# Fitting a helical minibinder to an inhibitor I9 domain

This site posed a problem of mixed chemistry. Aromatic and aliphatic side chains lay across helices and strands, interspersed with charged groups and a loop with exposed backbone. A binder had to cover the greasy parts without burying polar atoms that had no partner.

The target was an inhibitor I9 domain-containing protein from Bacillaceae: MYWSAKVDPSIDLSSNQIISVIIEFKTKPARIAVLVAKANGITLTLEEAKRQVEQSHHTFRKLLTLLDENNVPYRIKYTYKTAFNGVTIELPANEIKRLTASPVISKIYLDKQIQLEPPVQPRDQM

The starting design was a 77-residue helical minibinder: NEEASLLEKLEESAIEDLKKAKDAEEMRSLFKIIVEQFRELFKELENGAEAEQEIRALKRALQSFKNRYKSLMKEMQ

In silico complex, binder last:
Amino acid sequence: MYWSAKVDPSIDLSSNQIISVIIEFKTKPARIAVLVAKANGITLTLEEAKRQVEQSHHTFRKLLTLLDENNVPYRIKYTYKTAFNGVTIELPANEIKRLTASPVISKIYLDKQIQLEPPVQPRDQM
Amino acid sequence: NEEASLLEKLEESAIEDLKKAKDAEEMRSLFKIIVEQFRELFKELENGAEAEQEIRALKRALQSFKNRYKSLMKEMQ
């Protein structure tokens, strides 16, 4: 049963502040998908499962073009395709609600690194 | 067997993902998410056709992953 993406309740969705979030896609990582398929009597090759993971990222990047069209700043920090299927991304918190309607996104977690804005700021003064 | 190899490779991939983290807080966040994925896989295997060997291998992989996580965190101190 598909519900809207589950968003970490600690995120202030009305804020225009840039935050870092970890987004989990609905498609399972390839090795997990193969194991689950086998347990259910379904044949799924590793290559087919990897292609489904890649398609999740392709669909997600197409969703991001909507942000580009609206001049919304965002940055993909990390892409995960193997043990976890998802991304770490920085964007305004108030743009996250738009993402929750996406069929590719399962969960959105607050990345705690923003709360620990470390000495990196001295380097950014340049 | 094939299933054990997949679980071993899954654990290795999880460790590689943890190593992408640049600090302890980011590694901890990734660890929690990946552990939850292993727990979800465990539930799927329990609901499927006879998967006792896969379940045993998954339990070993999860314990090994947790132990290796603790070692990585100590290195970041």

All structures and binding effects described here were computed, not measured. In each round, a script made substitutions in the incumbent, the best design so far, and the variant was compared with it. Residues belong to the binder unless marked as the target's.

## Round 1: D23G and E25R

D23, in the loop after helix 1, had no steady target contact, and E25 in helix 2 only grazed target K112. The variant came out far behind in the prediction and was dropped.

R25 packed against target K112, while G23 made no lasting contact. Adjacent positive charges or a floppier loop may have been costly.

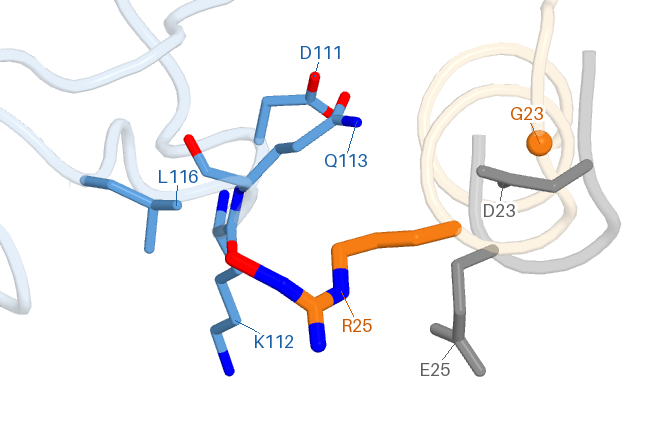
E25R and D23G near target D111 and K112, with old side chains in gray, new ones in orange and target residues in blue. These views use one predicted model apiece and draw its polar contacts as dashes; a bond that most other predictions lack is treated as absent in the text.

## Round 2: S13D and I33L

S13 in helix 1 rested on target T82 and A83, and I33 in helix 2 on target I22, F84 and Y109. The pair was predicted to stabilize the complex and was carried forward.

D13 kept serine's packing and added a salt bridge to target R31, while nearby D17 gained a hydrogen bond to target T82. L33 met the same partners as isoleucine. The new polar contacts were a plausible explanation, though leucine also generally suits helices better.

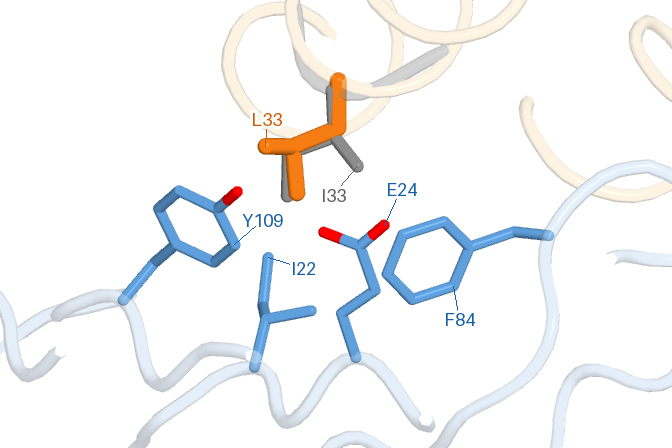
I33L among target I22, E24, F84 and Y109.

## Round 3: L6I, K9F and K20P

Along helix 1, L6 touched target R31 and L35, and K9 lay against the like-charged target R31. K20 packed on target Y78 and Y80 and hydrogen-bonded to target Y78 and T79. The variant was far less likely to bind, by the model, and was discarded.

It could not be placed confidently on the target. Proline was a natural suspect, since it lacks a backbone amide hydrogen and disrupts helices.

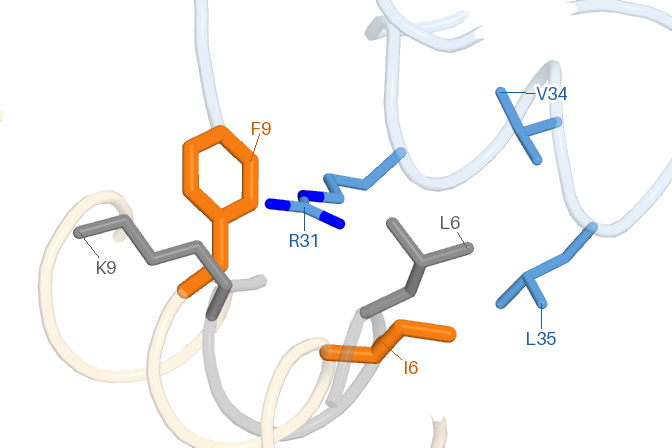
L6I and K9F beside target R31, V34 and L35.

## Round 4: E25S, E44D and E54K

E44 in helix 2 packed on target V36 and formed a salt bridge with target K28. E25 brushed target D111 and K112, and E54 in helix 3 brushed target L35 and K38. These substitutions were computed to be strongly unfavorable, so the incumbent stayed.

The shorter D44 kept the packing but lost the bridge, K54 had no steady contact, and S25 merely skimmed target D111. Q37 also lost a hydrogen bond to the target backbone. Removing acids near target lysines may have contributed.

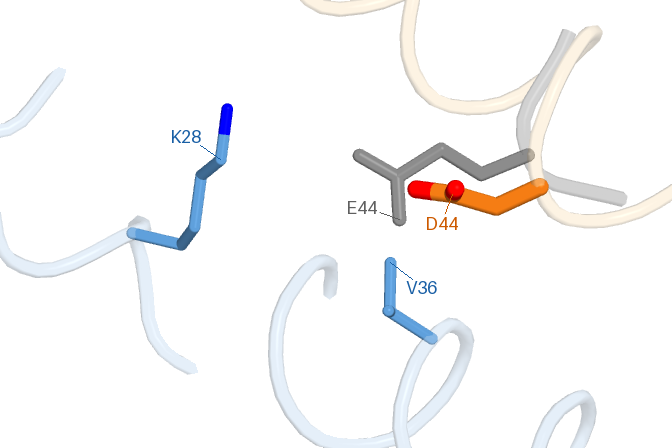
E44D with target K28 and V36.

## Round 5: K20I, A21I and S29N

K20 combined packing and hydrogen bonding along target Y78 to Y80. The loop residue A21 hardly reached target Y78, and S29 in helix 2 hardly reached target I22 and D111. The variant was expected to be a stronger binder and became the incumbent.

I20 gave up lysine's hydrogen bonds, but both isoleucines packed on target Y78 and Y80. N29 hydrogen-bonded to the side chain and backbone of target D111. Covering the aromatic rings and pairing the acid could each have helped.

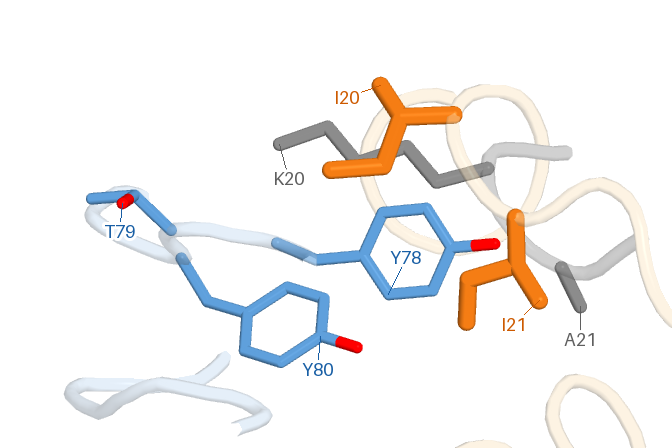
K20I and A21I beside target Y78, T79 and Y80.

## Round 6: K9A, E16K and E25Q

K9 still lay against target R31, E16 in helix 1 had no steady partner, and E25 skimmed target D111 and K112. The prediction came out about level, leaving the incumbent in place.

A9 kept the packing without the like charge, and the other two positions stayed peripheral. Any relief from repulsion was apparently small or offset.

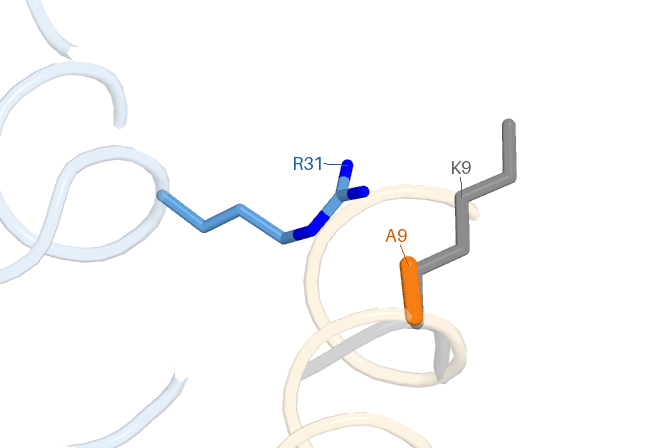
K9A next to target R31.

## Round 7: E3A, K9A and A14G

E3 packed on target L35 and K38, forming a salt bridge with the latter. K9 adjoined target R31, and A14 just reached target A83. This helix 1 trio came out ahead in the prediction and was kept.

A3 retained only its packing on target K38, A9 shed the like charge, and G14 remained marginal. L6, D13 and E16 gained packing on target V34, R31 and T82, respectively, while L10 lost some. The helix may have settled differently, but the contacts did not clearly explain the gain.

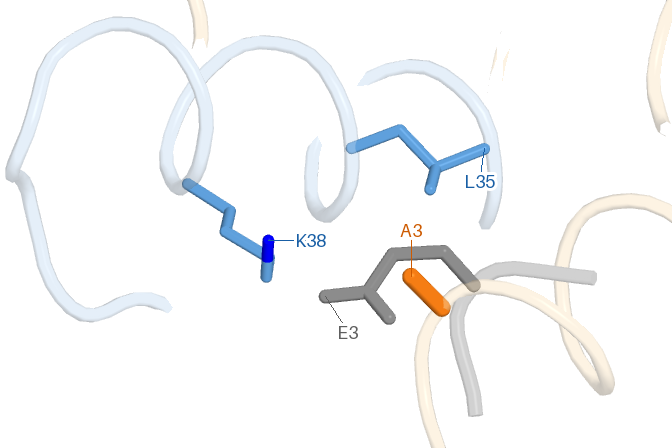
E3A beside target L35 and K38.

## Round 8: L7V and E16K

L7 in helix 1 leaned on target L35, and E16 now touched target T82. Predicted binding was essentially unchanged, and neither substitution was adopted.

Both new side chains kept those contacts, suggesting that position 7 could accept a smaller hydrophobe and position 16 either charge.

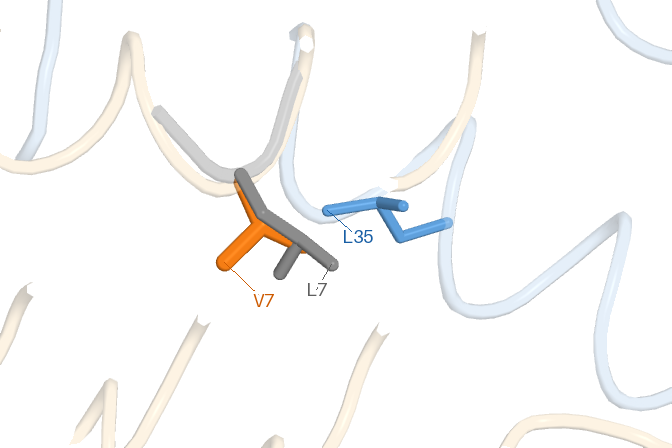
L7V against target L35.

## Round 9: I21T, E26Q and L33R

I21 covered target Y78 and Y80, and L33 covered target I22, F84 and Y109. E26 in helix 2 formed a salt bridge with target K77 and a hydrogen bond with target Y78, but sat near the acidic target D111. The variant was about as likely to bind, by the model, and the incumbent remained.

T21 and R33 preserved the packing, arginine presumably through its aliphatic stem. Q26 lost the bridge but hydrogen-bonded to target S20, Y78 and D111, perhaps an even trade.

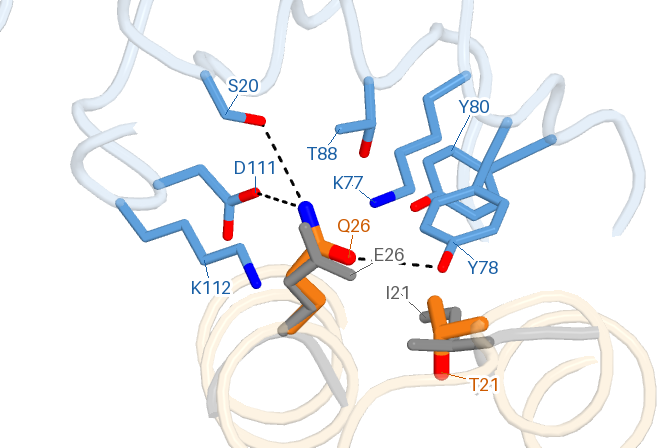
E26Q and I21T with target S20, K77, Y78, Y80, D111 and K112.

## Round 10: L30N and E44V

On helix 2, L30 packed against target Y80 and F84, and E44 against target V36. The pair was predicted to destabilize the complex severely and was set aside.

No reliable pose emerged. A polar asparagine would be a poor cover for two aromatic rings, although valine's weak helix preference could also have mattered.

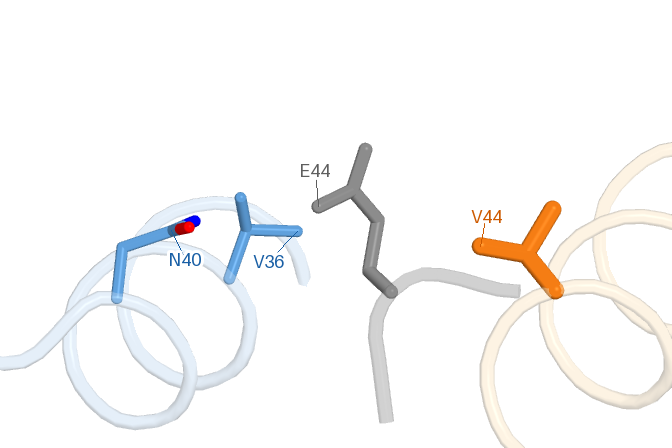
E44V overlaid on the incumbent's pose, near target V36 and N40.

## Round 11: E25K and I34Y

E25 lay at the fringe near target D111 and K112, while I34 in helix 2 touched target A83. The computed effect was roughly neutral, so the incumbent stood.

Y34 reached target F84 as well, but D13 lost some contacts, possibly offsetting the extra packing. K25 stayed peripheral, which suggested that positive charge here did not by itself explain round 1.

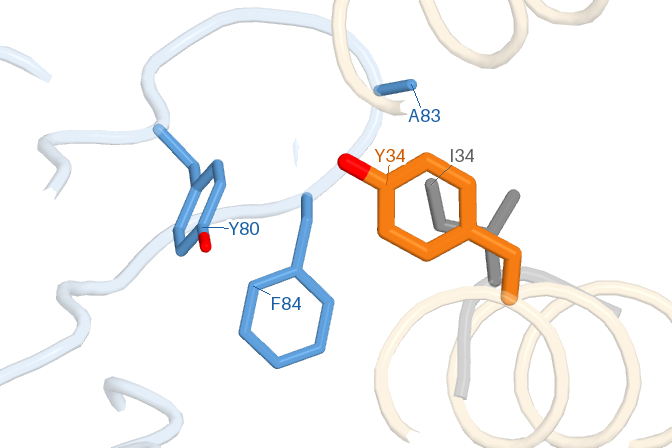
I34Y among target Y80, A83 and F84.

## Round 12: L7I and N29M

L7 touched target L35, and N29 hydrogen-bonded to target D111. Expected to bind about equally well, the variant was not retained.

I7 kept leucine's contact. M29 exchanged the hydrogen bonds for packing on target I22 and Y109, so this position seemed able to use either polar or greasy neighbors.

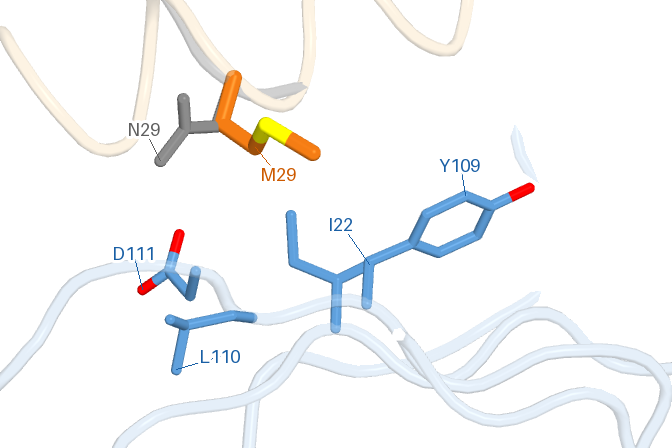
N29M with target I22, Y109, L110 and D111.

## Round 13: E16Y, I20Q and E44Q

E16 rested on target T82, I20 on target Y78 and Y80, and E44 on target V36. The variant came out neither ahead nor behind in the prediction and was not kept.

All three contacts survived, and Q20 added a hydrogen bond to the backbone of target T79. Position 44 apparently did not need a negative charge in this design.

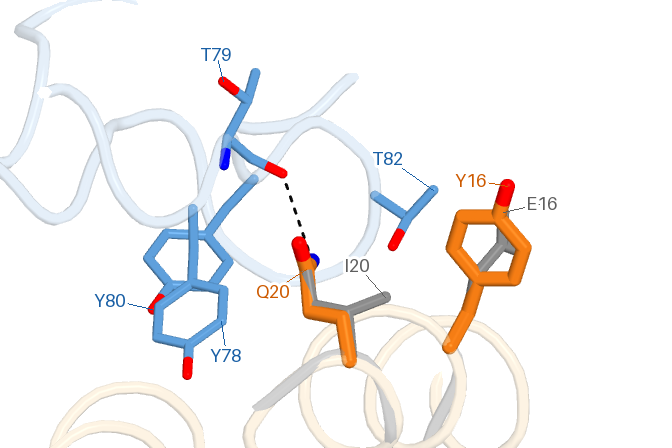
I20Q and E16Y along target Y78, T79, Y80 and T82.

## Round 14: D17Y, E25Y and L41G

D17 packed on target Y80 and T82 and hydrogen-bonded to the backbone of target T82, A83 and F84, plus the threonine's side chain. L41 in helix 2 met target I32 and L35, while E25 remained peripheral. The variant was expected to be a much weaker binder and was rejected.

Its placement was uncertain. Tyrosine could hardly reproduce aspartate's compact hydrogen bonding, and glycine removed a hydrophobic side chain entirely. Either might have been enough.

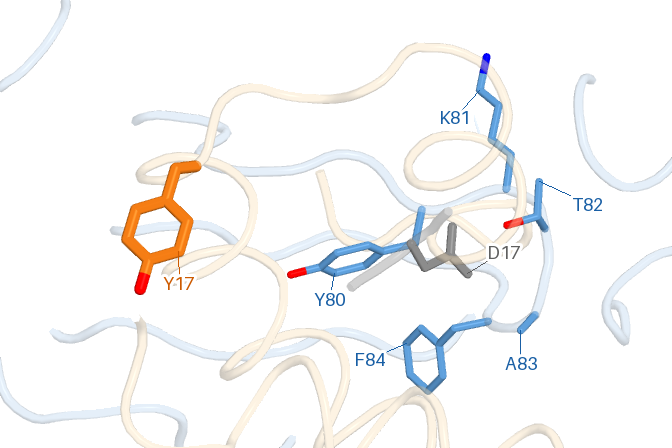
D17Y overlaid on the incumbent's pose, beside target Y80 through F84.

## Round 15: L10S, Q37K and L41F

L10 in helix 1 lightly touched target R31, I32 and L35. Q37 in helix 2 packed on target F84, and L41 on target I32 and L35. The combination was computed to be highly unfavorable and went no further.

The binder shifted, leaving S10 and F41 without steady contacts and K37 against the like-charged target R31. Lost hydrophobic fit and charge repulsion were both plausible causes.

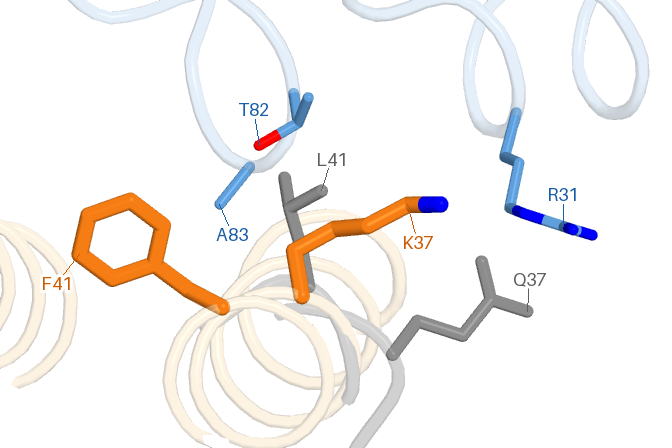
Q37K and L41F near target R31, T82 and A83, with the old binder overlaid on the new pose.

## Round 16: E16K and L30I

E16 touched target T82, and L30 lay on target Y80 and F84. The model found little change in the likelihood of binding, and the incumbent held.

K16 kept its contact, while I30 retained both aromatic partners and added target I22. Compared with round 10, this suggested that staying hydrophobic at position 30 mattered more than exact shape.

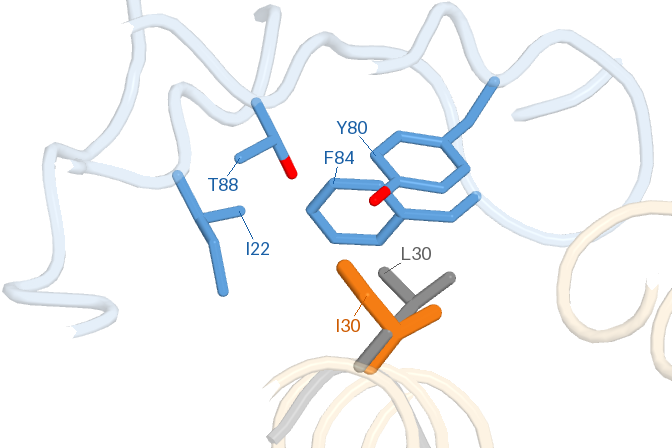
L30I among target I22, Y80, F84 and T88.

## Round 17: D17L and E44K

D17 hydrogen-bonded to the loop from target T82 to F84, and E44 packed on target V36. The variant fell far behind in the prediction and was dropped.

The model found no convincing pose. Leucine resembles aspartate in shape, but its side chain cannot hydrogen-bond and probably left the loop unsatisfied. The charge reversal at position 44 could have contributed too.

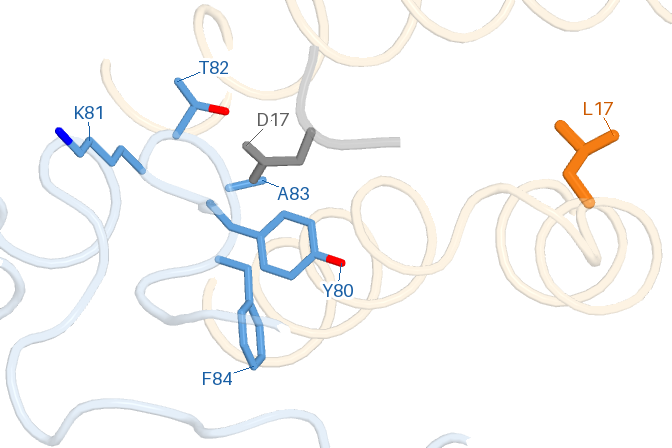
D17L overlaid on the incumbent's pose, beside target Y80 through F84.

## Round 18: D17W, I20S and Q37W

D17 engaged the same target loop, I20 covered target Y78 and Y80, and Q37 touched target F84. These substitutions were predicted to destabilize the complex greatly and were not adopted.

Again, no pose was trustworthy. Two bulky tryptophans may have crowded the loop and displaced its hydrogen-bond partner, while serine offered the tyrosines little cover.

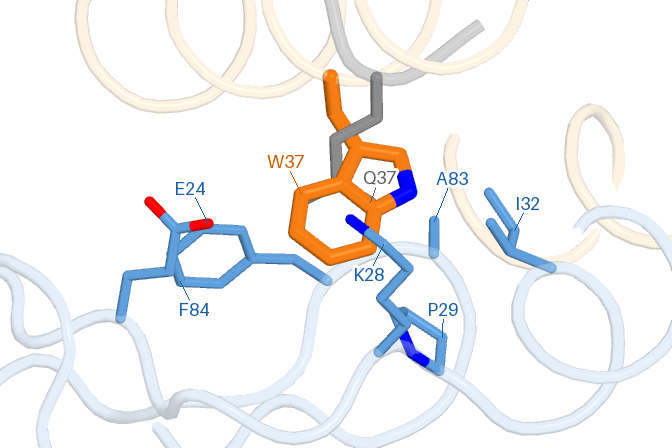
Q37W with target P29, I32, A83 and F84.

## What this target wants from a binder

The best design came from round 7 and carried E3A, K9A, S13D, A14G, K20I, A21I, S29N and I33L. It came out far ahead of the start in the prediction, with a confidently modelled interface.

Its sequence was: NEAASLLEALEEDGIEDLKIIKDAEEMRNLFKLIVEQFRELFKELENGAEAEQEIRALKRALQSFKNRYKSLMKEMQ

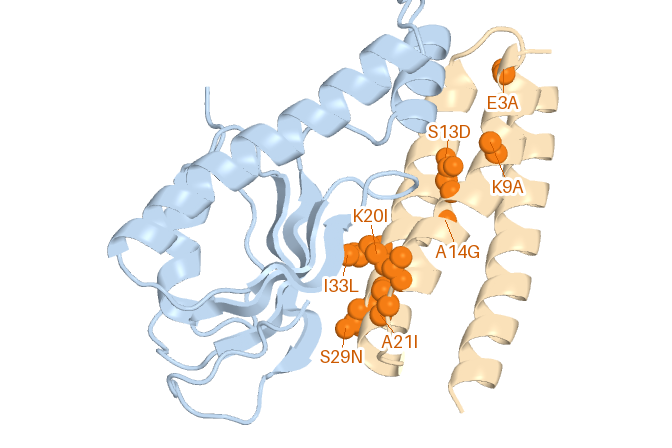
The final complex, with the target in pale blue, the binder in pale orange and side chains that differ from the start as orange spheres.

The predictions favored aspartate at position 17, hydrogen-bonded to the loop from target T82 to F84, with D13 nearby pairing with target R31. Every variant lacking D17 fared far worse in the model, though each carried other substitutions.

Around that polar center, they favored aliphatic side chains at position 30, against target Y80 and F84, and at 6, 7 and 41, against target L35. Positions 20 and 21 covered target Y78 and Y80, and position 33 covered target I22, F84 and Y109, but these also accepted some polar residues that preserved the packing. Position 29 could hydrogen-bond or pack, and position 16 tolerated varied chemistry.

The changes to avoid, judging from combined substitutions, were hydrophobic or bulky replacements for D17, proline at 20, asparagine at 30, glycine or phenylalanine at 41, and lysine or tryptophan at 37. At position 44, the predictions favored keeping glutamate or glutamine against target V36.